The starting design is a nanobody (VHH) directed at a carrier domain-containing protein, and it has no well-defined position on that target. Structures and outcomes alike are predictions here, with no binding measurements behind them.

Target: MSARLRIIAAMKQIAEEQKVKLPPLADDLTLNETGFDSLAFAILVARLEDDLGVDPFTLAEDAVFPHTVGDFIRAYENVPA

Starting nanobody: EVQLVESGGGLVQPGGSLRLSCAASGFRSFSRYAIGWVRRAPGKGEELVAYIRPSNGKTWYADSVKGRFTISADISKNTAYLQMNSLRVEDTAVYYCARVIQLFPDRPLFAYWGQGTLVTVSS

Structure prediction before any mutation:
Amino acid sequence: MSARLRIIAAMKQIAEEQKVKLPPLADDLTLNETGFDSLAFAILVARLEDDLGVDPFTLAEDAVFPHTVGDFIRAYENVPA
Amino acid sequence: EVQLVESGGGLVQPGGSLRLSCAASGFRSFSRYAIGWVRRAPGKGEELVAYIRPSNGKTWYADSVKGRFTISADISKNTAYLQMNSLRVEDTAVYYCARVIQLFPDRPLFAYWGQGTLVTVSS
């Protein structure tokens, strides 16, 4: 399963667990528009680290801060294996 | 299961010192994660105090603690430390160790909170 599909699946799962009604997860949807609070995003990043083995945001020295869902996904796609 | 466990809190007089420890377990690669200390004081929200990225030794400190607190890590023990010197009454808080996530530029996120360790600074 691609990183994109895994990330989208994780967002949907966490939304269900946190009782957040997600809009369609298009690439141009902003992170603020997802309805996730700080806890939900922290759970998401931690879970994706466990699942994908990468953490683009802990190494913020060179990080570009994502604005949209598309930016968020690309942060994971651009981390060297 | 990923865990962070804090220890080292206590009662100390103003001007005194304490060293807090944050023992990590269950992390895939401890040295890659920014580990930090967040404190919660009565009547105040959460304040990020300091963090360290053990892989490159980069540190950050809140202005309120610069020059007084030193964060460090021992990768071989999966442990981060906060050396607190020249303690003041306003440093009184419960101190939590957490993984620091920089998803947003001006508001860090925190994961894997421990139970916290109380630091009381009073005469």

Residues are numbered sequentially along each chain, not by an antibody scheme. Every replacement is in the binder, and each mutant is built on and compared with the current lead, initially the starting design.

The first mutant makes Q102→P and F104→G in CDR3, where neither old residue has a dependable target partner. The pair is predicted to be harmful and is dropped. The binder's placement stays uncertain, so contacts offer no explanation. In general, proline removes a backbone hydrogen-bond donor, and glycine gives up side-chain packing for flexibility.

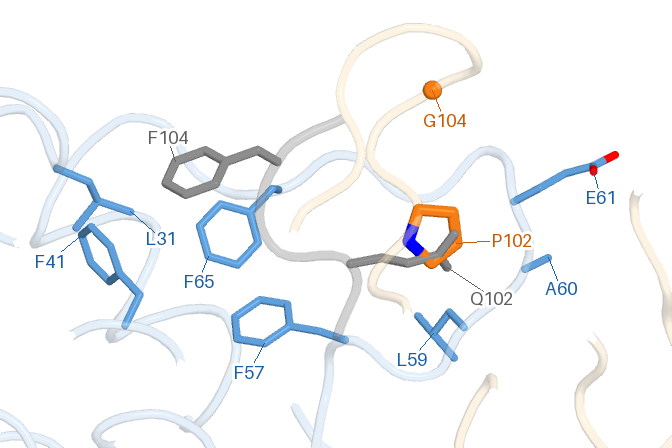
Q102→P and F104→G near target F41, F57, L59 and F65, with old side chains gray, new ones orange and target residues blue. In every panel, a dashed line is a polar contact in that particular model; the description keeps to bonds found in a majority of the models.

Next come R28→S and Y33→A in CDR1, R53→Y in CDR2 and V100→I in CDR3, again with no established contacts to lose. The set is predicted to be roughly neutral, and the starting design remains the current lead. No clear binding mode emerges. Removing two positive charges could matter little, or the replacements could offset one another.

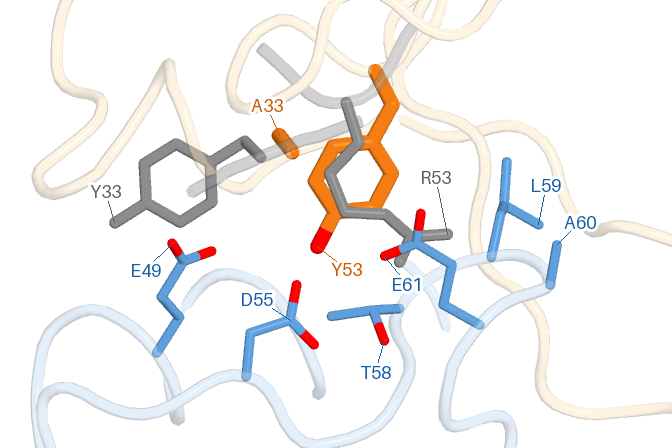
R53→Y and Y33→A, with target E49, D55, T58 and L59.

R99→A and P105→A remove a charge and a backbone constraint from CDR3, at positions with no assignable partners. Predicted affinity falls, and neither is kept. The nanobody still has no settled position, so the cost cannot be traced to either alanine.

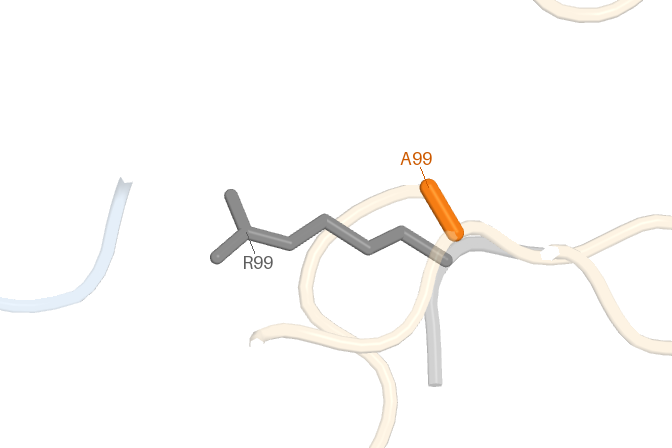
R99→A, with the old binder laid onto the new pose and no target residue near enough to draw.

Another mutant combines Y33→N, A34→H, R53→V and R99→N, spanning all three CDRs at sites whose contacts are undefined. It is expected to hurt and is set aside. Its placement is too doubtful to supply a structural reason.

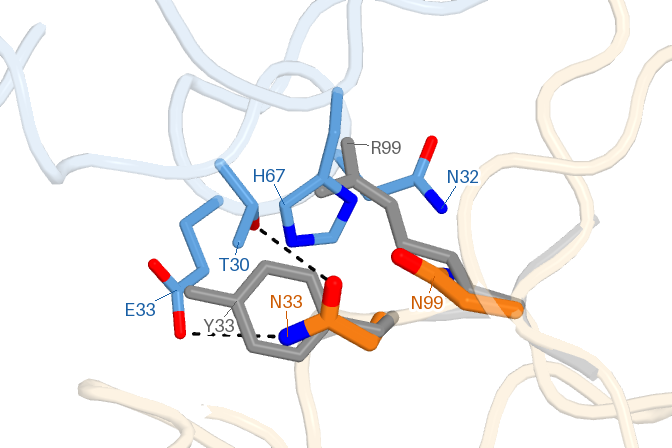
Y33→N and R99→N near target T30, N32, E33 and H67, with the old binder overlaid on the new pose.

I101→M and F104→V reshape two hydrophobic CDR3 residues, neither yet reliably placed against the target. The pair is predicted to be deleterious and is discarded. Docking remains unresolved, though the result hints that side-chain shape matters in this loop as well as hydrophobicity.

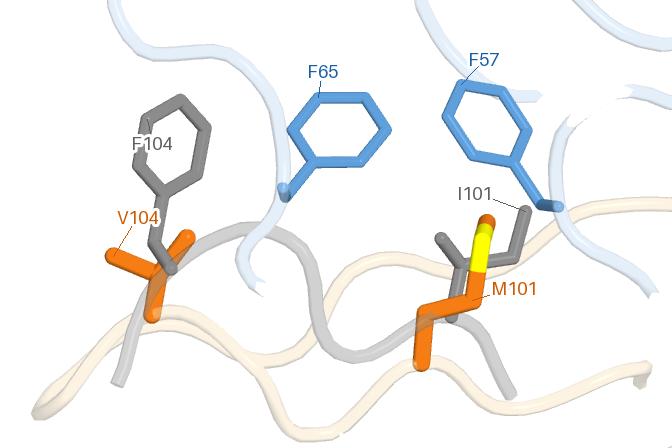
I101→M and F104→V beside target F57 and F65, with the old binder superposed on the new pose.

R32→Y, N56→K, R99→V and F104→Y redistribute charge and aromatic groups across the loops, where the old residues have no known partners. The combination is predicted to be harmful, leaving the current lead unchanged. There is again no trustworthy interface to interpret.

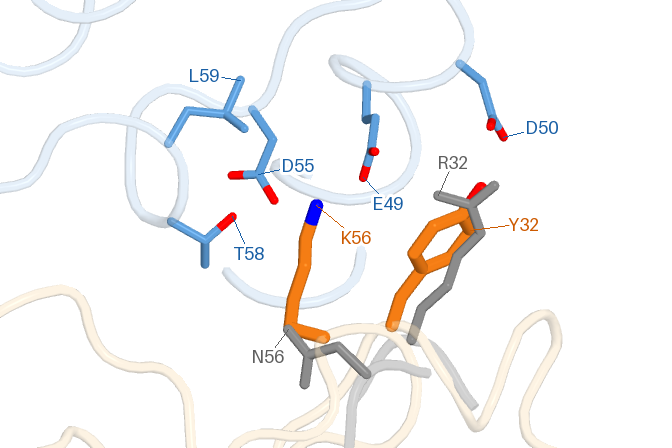
R32→Y and N56→K near target E49, D50, D55 and L59, with the old binder laid onto the new pose.

The next mutant joins Y33→S in CDR1 and R53→I in CDR2 with R107→Q and P108→L in CDR3, all at positions without defined contacts. Predicted affinity rises, and all four replacements pass into the current lead. The nanobody now takes a definite position. Its I53 rests against target L59, L108 grazes the same leucine, Q107 just reaches target S38, and S33 has no consistent partner. Binder R99 forms salt bridges with target E49 and D55. Exchanging a charged arginine for isoleucine plausibly suits the nonpolar surface of target L59, but the four replacements share the credit.

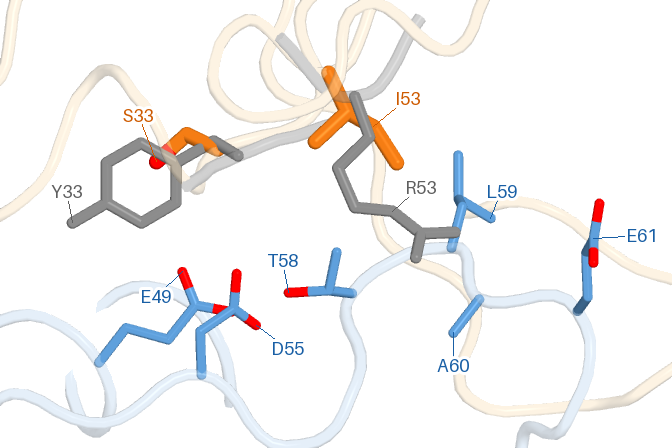
R53→I and Y33→S, with target T58, L59, A60 and E61.

R99→K and Y112→H alter the two ends of CDR3. Beforehand, R99 pairs with target E49 and D55, while Y112 lies against target A46 and hydrogen-bonds to its backbone. The mutant is predicted to be strongly beneficial and becomes the current lead. K99 preserves both salt bridges and also packs against target E49, while H112 stays on target A46 and hydrogen-bonds to E49.

Elsewhere, binder V2 gains packing with target E49 and a hydrogen bond from its own backbone to target D50. Binder R28 bonds to the backbone of target P80, and I53 loses its contact with target L59. The smaller side chains may let the nanobody sit more snugly on the acidic patch, although their separate contributions are unknown.

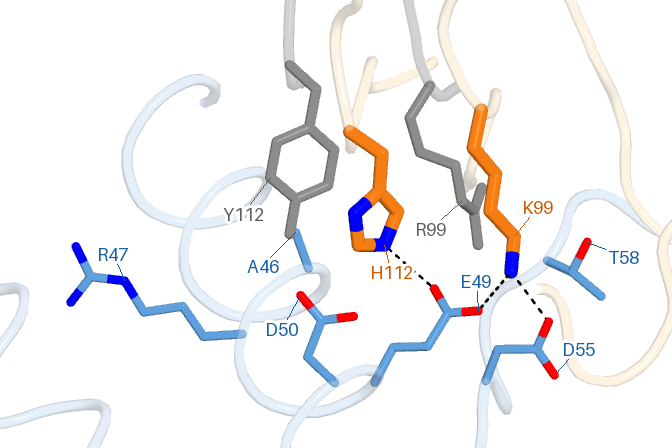
R99→K and Y112→H among target A46, E49, D50 and D55.

P54→V changes a CDR2 residue with no persistent contact, and F104→W enlarges a CDR3 ring that lies against target L31 and F41. The pair is expected to help, and both are carried forward. V54 still has no steady partner, and W104 keeps target F41 but not L31. The gains appear elsewhere: binder R28 meets target G53, I53 returns to target L59, and binder K58 packs against target E61, although L109 leaves target F41. The benefit may therefore come from a readjustment of the loops, which either replacement could cause.

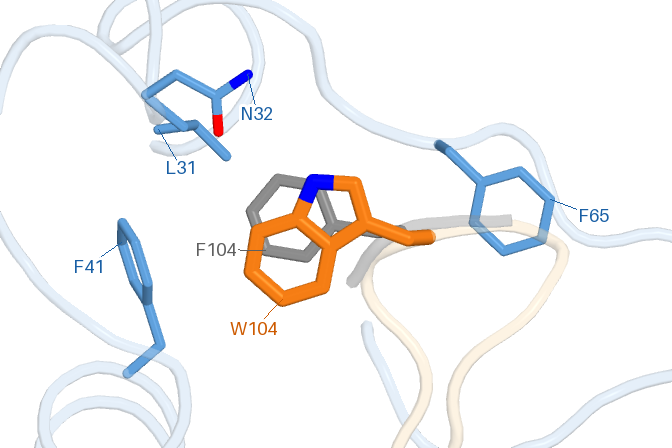
F104→W beside target L31, N32, F41 and F65.

Q102→A and H112→G shorten two CDR3 side chains. Q102 packs against target L59 and F65 and shares a backbone-to-backbone hydrogen bond with target F57, while H112 engages target A46 and E49. Predicted affinity falls sharply, and the current lead stands. The mutant can no longer be placed reliably. Alanine could in principle keep the backbone bond, so lost side-chain contacts or extra flexibility from glycine seem likelier causes.

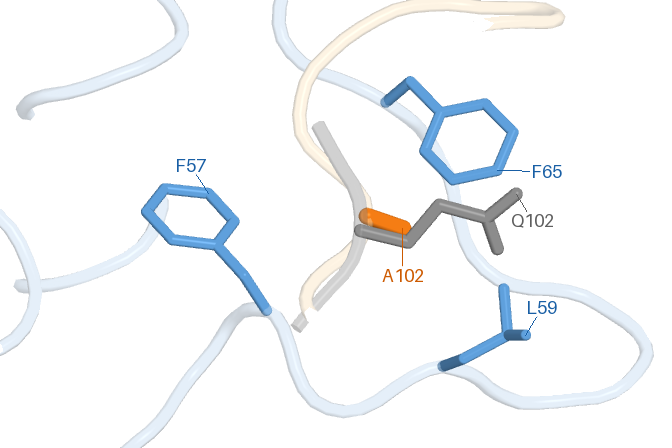
Q102→A with target F57, L59 and F65.

K99→N and Q102→Y replace the lysine that bridges target E49 and D55 and the glutamine that contacts target F57, L59 and F65. Together they are predicted to be highly deleterious, and neither is retained. No dependable binding mode survives. Asparagine is short and neutral and cannot form the salt bridges, while tyrosine may be too bulky for the glutamine's site. Either could account for the loss.

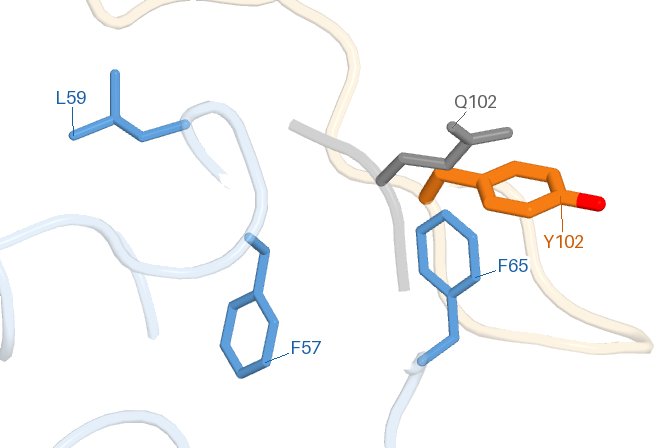
Q102→Y with target F57, L59 and F65.

A broader mutant carries A34→T, I53→K, L103→F and H112→Y. In the current lead, A34 and I53 both touch target L59, and the A34 backbone hydrogen-bonds to target T58. L103 nestles among target F41, F57, P66 and F72, and H112 contacts target A46 and E49. The set is expected to hurt badly and is dropped. The interface becomes undefined. A charge beside target L59 or a ring in the pocket that holds L103 could be responsible. Tyrosine at 112 is compatible with a definite pose in an earlier lead, so it is unlikely to be the whole explanation.

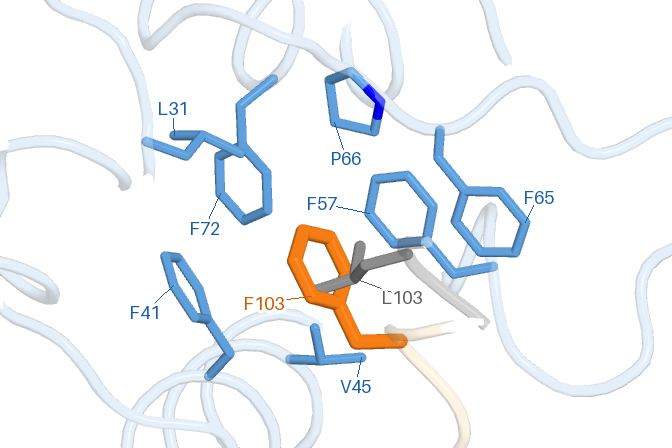
L103→F amid target F41, F57, P66 and F72.

I101→W and A111→L add bulk to CDR3, where I101 sits against target V45 and F57 and A111 only brushes target A42 and A46. The mutant is predicted to be very harmful and is not adopted. Yet W101 packs against target V45, A46, F57 and T58 and hydrogen-bonds to D55, and L111 reaches target A42 and I43. Binder I53 and L109 also pick up target A60 and F41, respectively. Against this, V2 loses its hold on target E49 and D50, and K99 loses its packing with E49. The larger residues may wedge the binder out of its seat on the acidic patch, at a cost the added contacts do not repay.

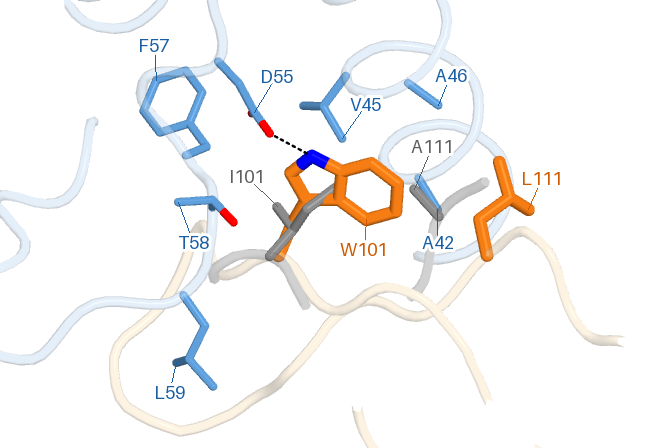
I101→W and A111→L along target A42, V45, A46, D55 and F57.

In CDR1, S33→Y and A34→W put aromatic rings at two small positions. S33 skims target T58, while A34 bonds to that threonine through its backbone and touches target L59. Predicted affinity falls steeply, so serine and alanine stay. Y33 gains packing and a hydrogen bond with target E49, but W34 makes only glancing contact with target T58. In CDR2, binder Y51 and I53 both lose target L59, and N56 loses its hydrogen bond to target E61. Bulk in CDR1 probably pushes the neighbouring CDR2 off this target loop.

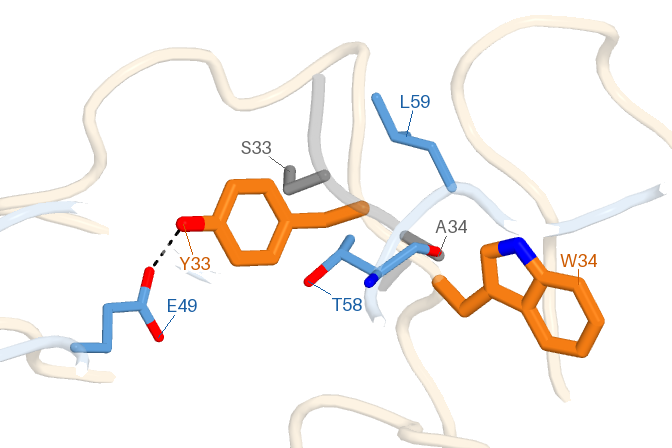
A34→W and S33→Y near target E49, T58 and L59.

F27→T, L103→F, P105→R and H112→A come together next. F27 lightly touches target E49, L103 occupies the aromatic pocket, P105 rests on target F65, and H112 meets target A46 and E49. The combination is predicted to be severely deleterious and is rejected. Its position on the target is uncertain, leaving no new contacts to read. Both mutants containing L103→F lose their pose, but both also replace H112, so phenylalanine cannot be singled out.

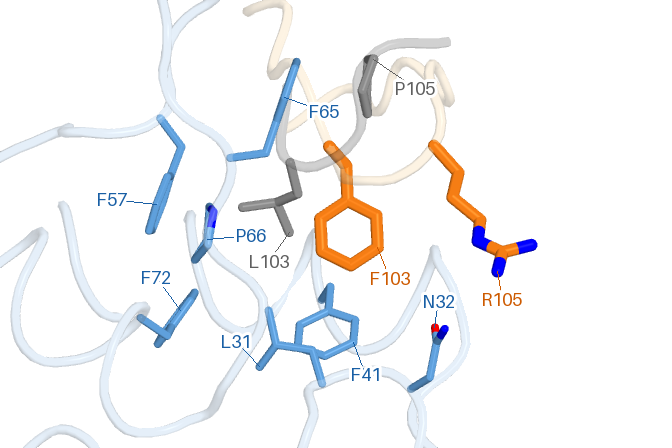
L103→F and P105→R with target F41, F57, F65, P66 and F72.

K99→R and Q107→E change the lysine that packs and forms salt bridges with target E49 and D55, and a glutamine at the edge of contact with target S38. The pair is predicted to be harmful, and the current lead is kept. R99 retains both salt bridges and the D55 packing and adds a hydrogen bond to target T58, but no longer packs against E49. E107 hydrogen-bonds to target S38. Lysine may fit the acidic pair better, in keeping with the earlier predicted gain, though adding negative charge against an acidic target could also carry a cost.

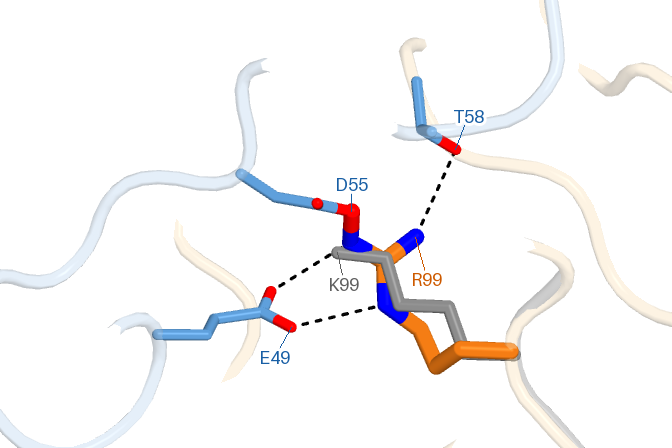
K99→R with target E49, D55 and T58.

The best design overall is the lead carrying Y33→S, R53→I, P54→V, R99→K, F104→W, R107→Q, P108→L and Y112→H. It is predicted to bind far better than the starting nanobody, and its interface is modelled with confidence.

Final nanobody: EVQLVESGGGLVQPGGSLRLSCAASGFRSFSRSAIGWVRRAPGKGEELVAYIIVSNGKTWYADSVKGRFTISADISKNTAYLQMNSLRVEDTAVYYCAKVIQLWPDQLLFAHWGQGTLVTVSS

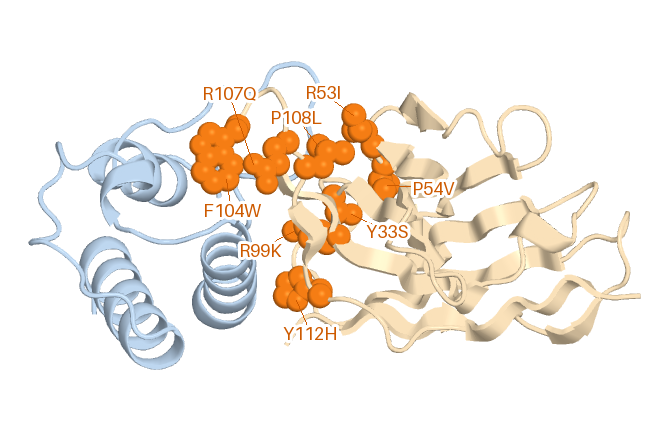
The whole final complex, with the target pale blue, the binder pale orange and side chains that differ from the start as orange spheres.

The predictions favor a binder that engages three neighbouring parts of this target at once. At the acidic patch of target E49, D50 and D55, they favor a positive charge at binder position 99, with lysine there and histidine at 112 the best combination tried. The nanobody's N-terminal E1 and V2 also contact this patch. Every mutant that neutralizes position 99 is predicted to bind worse, though each has other replacements too.

On the hydrophobic face of target F41, V45, F57, F65, P66 and F72, the favored CDR3 has medium-sized aliphatic residues at I101 and L103, followed by W104 and P105. Along the target loop from F57 to E61, binder V100 and Q102 make backbone hydrogen bonds. Small A34 joins Y51, I53 and L108 in a largely nonpolar surround for target L59, while polar N56 and positive K58 on the binder meet target E61.

The combined mutants argue against adding bulk at binder positions 33 and 34 or 101 and 111, placing a charge beside target L59 or F65, and disturbing Q102, L103 or H112. Above all, the predictions favor keeping these regions seated together over gaining local contacts at the expense of one of them.